Q: The target is a bacterial zinc-binding protein, with this sequence: MSVQCACSAAPKLVFSCSGAADVGEIADQAVRLVSREGRGKMFCLAGIGGRVSGIMRSTEAASGIVAVDGCPLNCARKSLEEAGFTEFKHVQLAALGLNKGQSAVTQESIRLVADSVNAMLDAV

The starting binder is a nanobody, numbered sequentially along its chain: QVQLVESGGGLVQAGGSLTLSCVASGRTDSLMLTGWFRQAPGKEREFVAAIYSYSGGTNYADSVKGRFTISRDDAKNTVYLQMNSLKPEETAVYYCAAARKFSREWSVEKADYWGQGTQVTVSS

Predicted structure:
Amino acid sequence: MSVQCACSAAPKLVFSCSGAADVGEIADQAVRLVSREGRGKMFCLAGIGGRVSGIMRSTEAASGIVAVDGCPLNCARKSLEEAGFTEFKHVQLAALGLNKGQSAVTQESIRLVADSVNAMLDAV
Amino acid sequence: QVQLVESGGGLVQAGGSLTLSCVASGRTDSLMLTGWFRQAPGKEREFVAAIYSYSGGTNYADSVKGRFTISRDDAKNTVYLQMNSLKPEETAVYYCAAARKFSREWSVEKADYWGQGTQVTVSS
């Protein structure tokens, strides 16, 4: 049995809202892009909502958390807060000029949000 | 609501050991952390130890590190404080406390629920 290294830092986690609107799609795709690029790990917001023990455990252990919300309902932020997590950075797409119903889902808009998320990950 | 009931306090010689128990009942699934505070005569209530609900991670006051161990038994909804190498200055009322919000640095102000306290007296 191999010895596992216990000295690695816990990952930084990114939670995206699951909204169906244009801004929700942009937020989801941006967080997936961030995760593929390796700056943070996209994590399951539904597991926060359901208090799924493995998701909750990993979130307690995270070295930093970024929540990303497409619309002003702030489902990702509220889900984390309802589960007892209040220490995280928050990206709201409206603050980036991306408003619900007025935001084309394009490579440009996805990149804009991913860059903001990466900046927040550096600050956590 | 959550009710916390402490037990296990008593008189012990300096250098001795004692185990405190805290039984939680009610809506305990809402708790993010449970732990212990103490209040010596004429002093303010101070943090002793905490255990996190999902990760099982622990945090200790510097004054008790290496001598006190917090643990839990989820089947019994019970949190334990094993106190070894007790010193006379650790004479205090020990309170079980719990919170609904995760915090890496816990304090009296962040505790939502309190037990009635159990007296620990360490004789020289």

A: All the structures and binding changes discussed here are computational predictions, not experimental observations.

Q: What does Y54I, in the binder's CDR2, do?

A: It is expected to reduce affinity sharply relative to the starting design, which remains the incumbent. The binder's Tyr54 lies against Ser53, Met56, Arg57 and Glu60 on a target helix, and its backbone hydrogen-bonds to Glu60. With isoleucine, the nanobody cannot be placed reliably on the target. A short, branched side chain probably cannot cover the helix as a flat ring does.

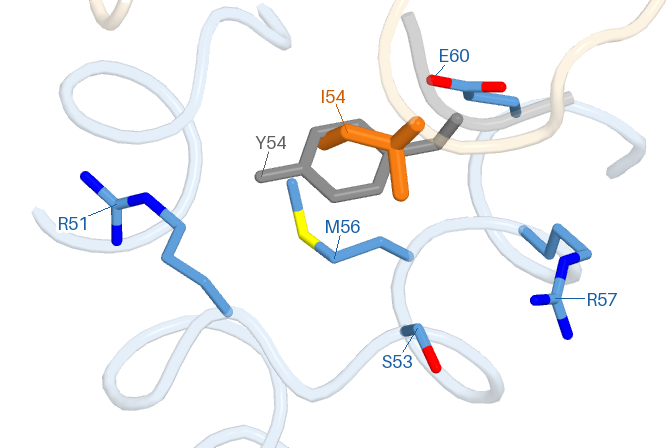
Y54I is shown with the old side chain in gray, the new one in orange, and target residues Arg51, Ser53, Met56, Arg57 and Glu60 in blue. Only one of the repeated predictions is pictured each time, with dashes for its possible hydrogen bonds; the text goes by what most predictions agree on, which may be fewer bonds.

Q: How about Y54G at the same position?

A: This mutant ranks far lower than the incumbent, and its binding mode is uncertain too. Glycine could in principle still make the backbone hydrogen bond, but it has no side chain to lay against the target helix. That suggests the ring itself matters.

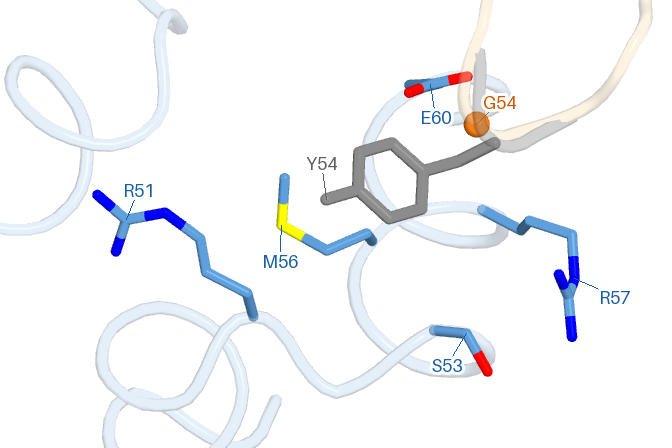
Y54G is shown beside target residues Arg51, Ser53, Met56, Arg57 and Glu60.

Q: What happens with M32K in CDR1?

A: It gives a poorer predicted binder. The binder's Met32 rests against the target's Met56 and Phe85, both hydrophobic, whereas the lysine mutant has no dependable docked structure. Lysine is similarly long and flexible, so the likely trouble is bringing a charge to a greasy patch.

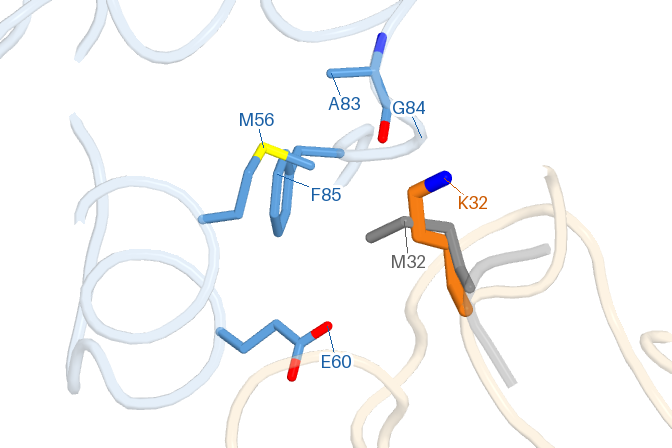
M32K appears with target residues Met56, Glu60, Ala83, Gly84 and Phe85.

Q: And R104F in CDR3?

A: It ranks about level with the incumbent and is not kept. The binder's Arg104 hydrogen-bonds to the backbone of the target's Ala62. Phe104 instead leans against the target's Glu87 and bonds to it through its own backbone. One set of loop contacts seems to be traded for another of similar worth.

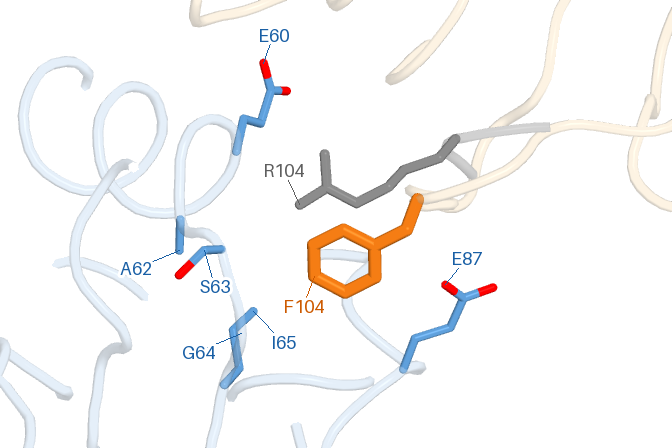
R104F is drawn near target residues including Ala62, Ser63 and Glu87.

Q: How does S53K, in the binder's CDR2, fare?

A: It is expected to enhance affinity, and this mutant becomes the incumbent. Both the old serine and the new lysine only graze the target's Glu60, so the contacts do not explain the gain. A positive charge near that acidic side chain may help, but this is an inference.

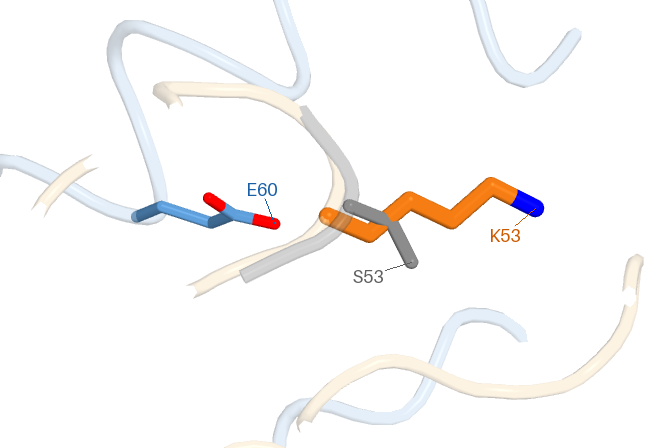
The binder's S53K change is shown next to the target's Glu60.

Q: With Lys53 in place, what does F102P in CDR3 do?

A: The mutant underperforms badly in silico. The binder's Phe102 sits against the target's Glu60 and Phe85 and makes a backbone-to-backbone hydrogen bond with Gly84. With proline, no trustworthy complex emerges. Proline lacks both the aromatic ring and a backbone NH, and it constrains the loop, so any of these could contribute.

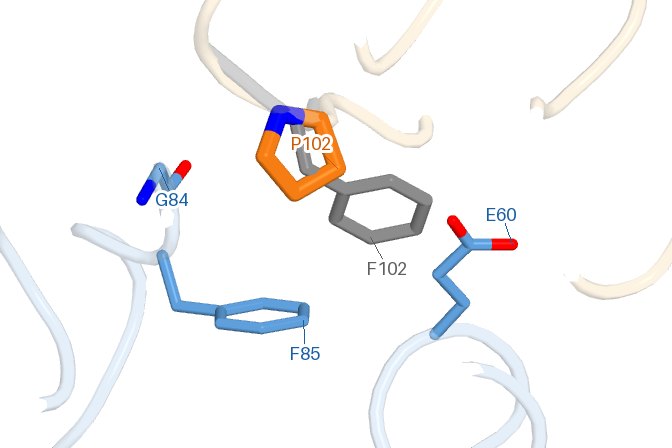
F102P is shown with target residues Glu60, Gly84 and Phe85.

Q: What about S55Y in CDR2?

A: That ranks lower than the incumbent. The binder's Ser55 hydrogen-bonds to the target's Glu60 through both its backbone and its hydroxyl. Tyrosine keeps the backbone bond and spreads over the target's Arg57, Glu60 and Ala61, but the side-chain bond disappears. Its hydroxyl is probably too far out to replace serine's, and the added surface apparently does not compensate.

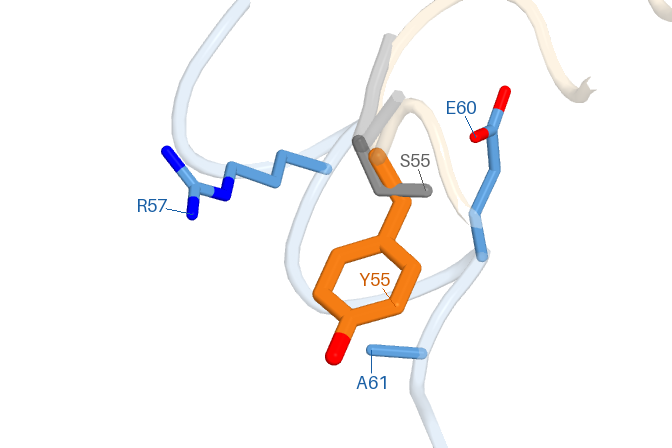
S55Y appears beside target residues Arg57, Glu60 and Ala61.

Q: What comes of S103G in CDR3?

A: The change is expected to reduce affinity. The binder's Ser103 hydrogen-bonds to the target's Glu87, which glycine hardly reaches. The salt bridge between the binder's Lys110 and Glu87 is lost as well. The serine may hold this polar cluster in position, and glycine may also loosen the loop.

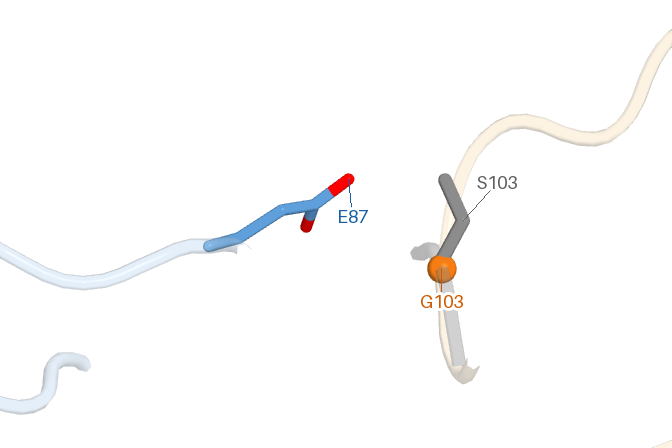
S103G is drawn with the target's Glu87.

Q: How does F102Y compare with the incumbent?

A: It is a poorer predicted binder. Tyrosine retains phenylalanine's contacts with the target's Glu60, Gly84 and Phe85, and even adds a hydrogen bond to the Glu60 backbone. The contacts therefore do not account for the drop. Possibly, taking the hydroxyl out of water costs more than the new bond returns.

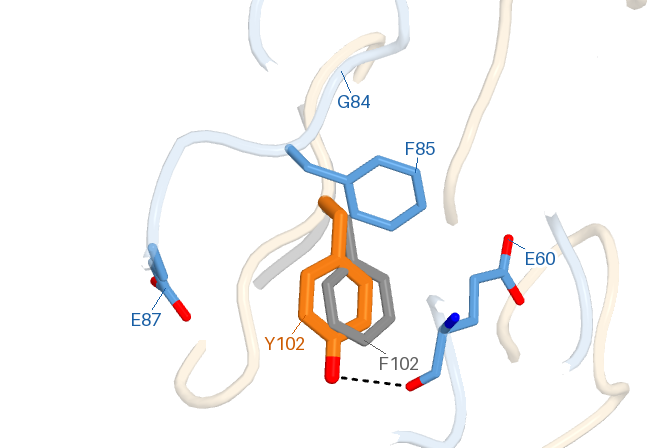
F102Y is shown among target residues Glu60, Gly84, Phe85 and Glu87.

Q: What is the result for Y54L in CDR2?

A: It ranks far lower. Tyrosine's fit along the target helix, from Ser53 to Glu60, gives way to a complex that cannot be modelled with confidence. Leucine is hydrophobic like isoleucine but branches differently, so their shared result suggests that greasiness alone is not enough here.

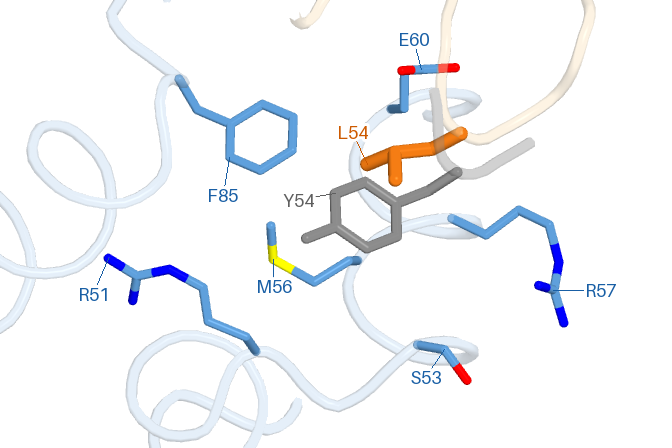
Y54L appears with target residues including Ser53, Met56, Arg57 and Glu60.

Q: And S55T, next door?

A: This mutant outperforms the incumbent in silico and replaces it, carrying Thr55 forward with Lys53. Threonine preserves serine's backbone and side-chain hydrogen bonds to the target's Glu60, while also nestling against Arg57 and Glu60. Its extra methyl group plausibly adds contact without displacing the hydroxyl.

The neighbours adjust too. The binder's Tyr52 now meets Glu60, its Tyr54 no longer lies against that residue, and its Met32 loses touch with the target's Met56.

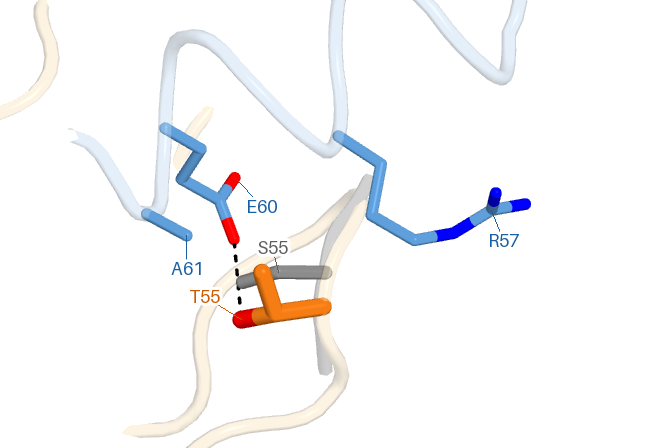
S55T is shown beside target residues Arg57, Glu60 and Ala61.

Q: What does R100K in CDR3 do on that background?

A: Predicted affinity is essentially unchanged, so the incumbent stays. Arginine and lysine both make only glancing contact with the target's Gly84. Elsewhere, the binder's Tyr54 settles back against the target's Glu60, with no evident benefit.

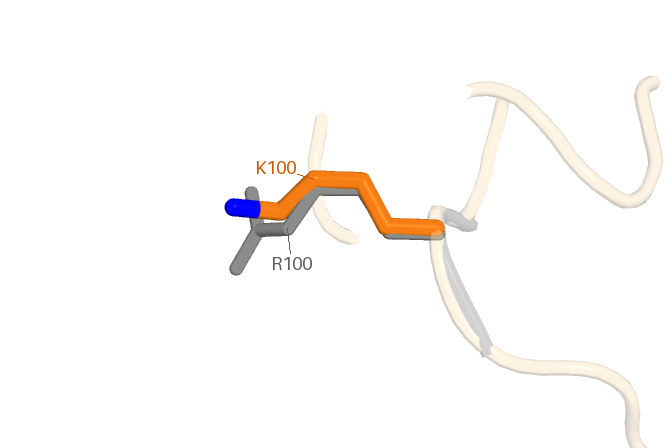
R100K is shown with no target residue close enough to draw.

Q: And R100V?

A: It also ranks about the same, and Arg100 is retained. Valine only brushes the target's Gly84, and the contact between the binder's Tyr54 and the target's Glu60 again returns. Since both length and charge can go with little effect, this side chain seems to contribute little to the interface.

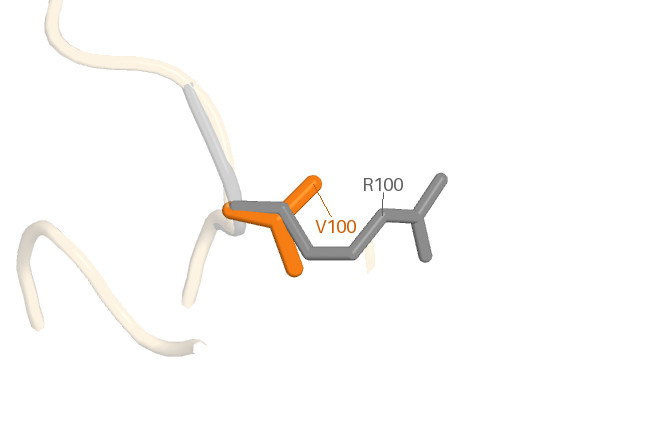
R100V appears without any target residue in drawing range.

Q: How does Y54W in CDR2 turn out?

A: It is a better predicted binder and becomes the incumbent. Just before this change, the binder's Tyr54 lies against the target's Met56 and Arg57, with a backbone hydrogen bond to Glu60. Tryptophan keeps those, extends over the target's Arg51, Ser53 and Glu60, and adds a bond from its backbone to Arg57. Taken with the isoleucine, leucine and glycine mutants, this suggests that the helix favors a broad aromatic surface.

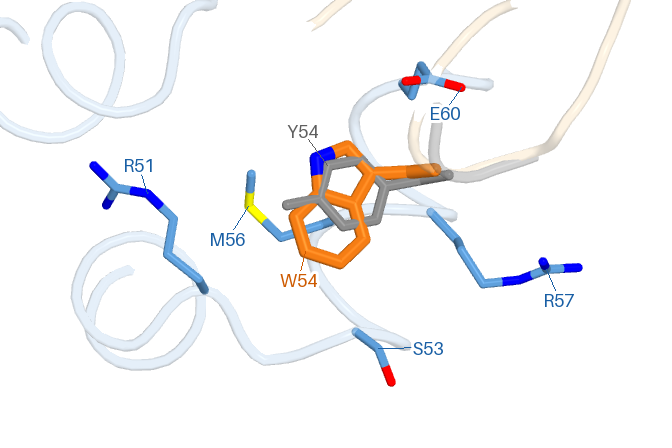
Y54W is drawn with target residues Arg51, Ser53, Met56, Arg57 and Glu60.

Q: What about T34M in CDR1?

A: It performs on a par with the incumbent in silico and is not adopted. Neither threonine nor methionine makes lasting contact with the target. The binder's Trp54 loses its contact with the target's Arg51, which hints that this particular contact is dispensable.

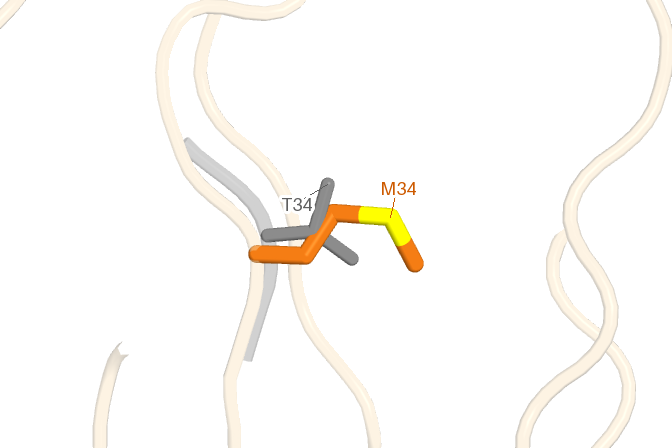
T34M is shown with no target residue near enough to include.

Q: What does T55R in CDR2 do?

A: It is expected to reduce affinity. Arginine keeps the backbone hydrogen bond to the target's Glu60 and reaches Ala61, but gives up threonine's side-chain bond to Glu60 and its close fit against Arg57 and Glu60. Despite the opposite charges, no salt bridge with Glu60 appears. As with tyrosine, the likely cost is losing a hydroxyl held close to the backbone.

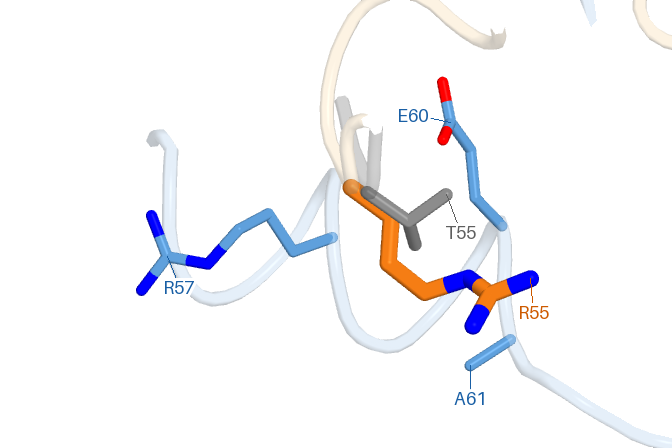
T55R appears beside target residues Arg57, Glu60 and Ala61.

Q: And D29S in CDR1?

A: The mutant ranks alongside the incumbent, which stays in place. Neither aspartate nor serine engages the target consistently from this position, which probably explains why removing the charge matters so little.

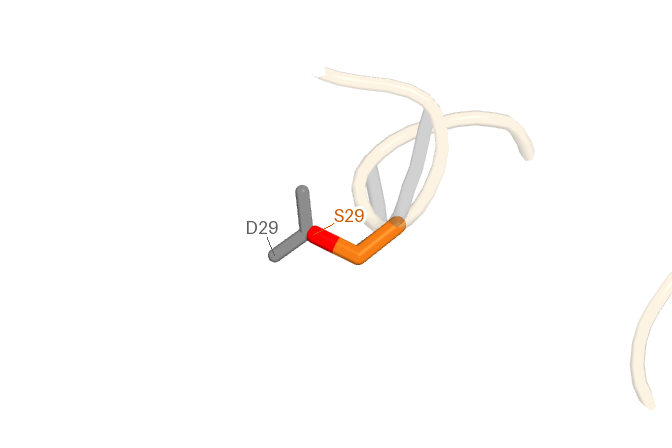
D29S is shown without target residues, as none is close enough to draw.

Q: Which design comes out best overall?

A: The one carrying S53K, Y54W and S55T. It is a far better predicted binder than the starting nanobody, and its interface is modelled with confidence.

Its sequence is: QVQLVESGGGLVQAGGSLTLSCVASGRTDSLMLTGWFRQAPGKEREFVAAIYKWTGGTNYADSVKGRFTISRDDAKNTVYLQMNSLKPEETAVYYCAAARKFSREWSVEKADYWGQGTQVTVSS

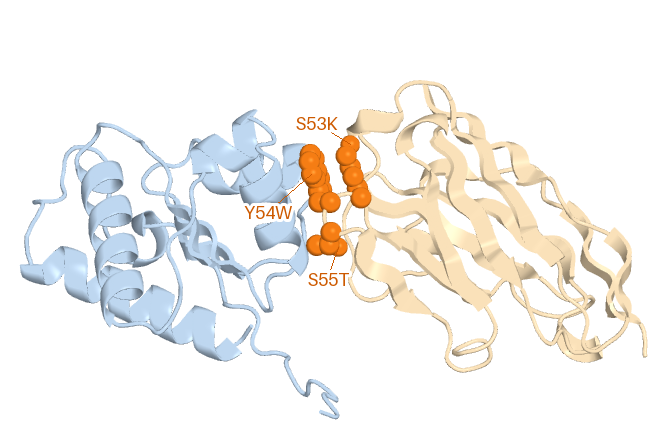
The whole final complex is shown with the target in pale blue, the binder in pale orange, and the side chains that differ from the start as orange spheres.

Q: What does this target want from a binder?

A: The predictions favor a binder that covers both the target helix around Met56, Arg57 and Glu60 and the target loop from Gly84 to Glu87.

CDR2 takes the helix. It does best with a large aromatic at position 54, tryptophan ahead of tyrosine, and a small hydroxyl-bearing residue at 55, threonine ahead of serine, to hydrogen-bond with Glu60. Lysine is preferred to serine at binder position 53, though the reason is unclear.

CDR3 and Met32 of CDR1 take the loop. Here the predictions favor keeping the binder's nonpolar Met32 and Phe102 against the target's Phe85, along with the backbone bond from Phe102 to Gly84. They also favor keeping the binder's Ser103, which may support the salt bridge from Lys110 to the target's Glu87. Binder positions 29, 34, 100 and 104 tolerate the changes tried, without gaining from them.

The choices to avoid, on these predictions, are aliphatic residues or glycine at 54, bulky residues at 55, lysine at 32, proline or tyrosine at 102, and glycine at 103.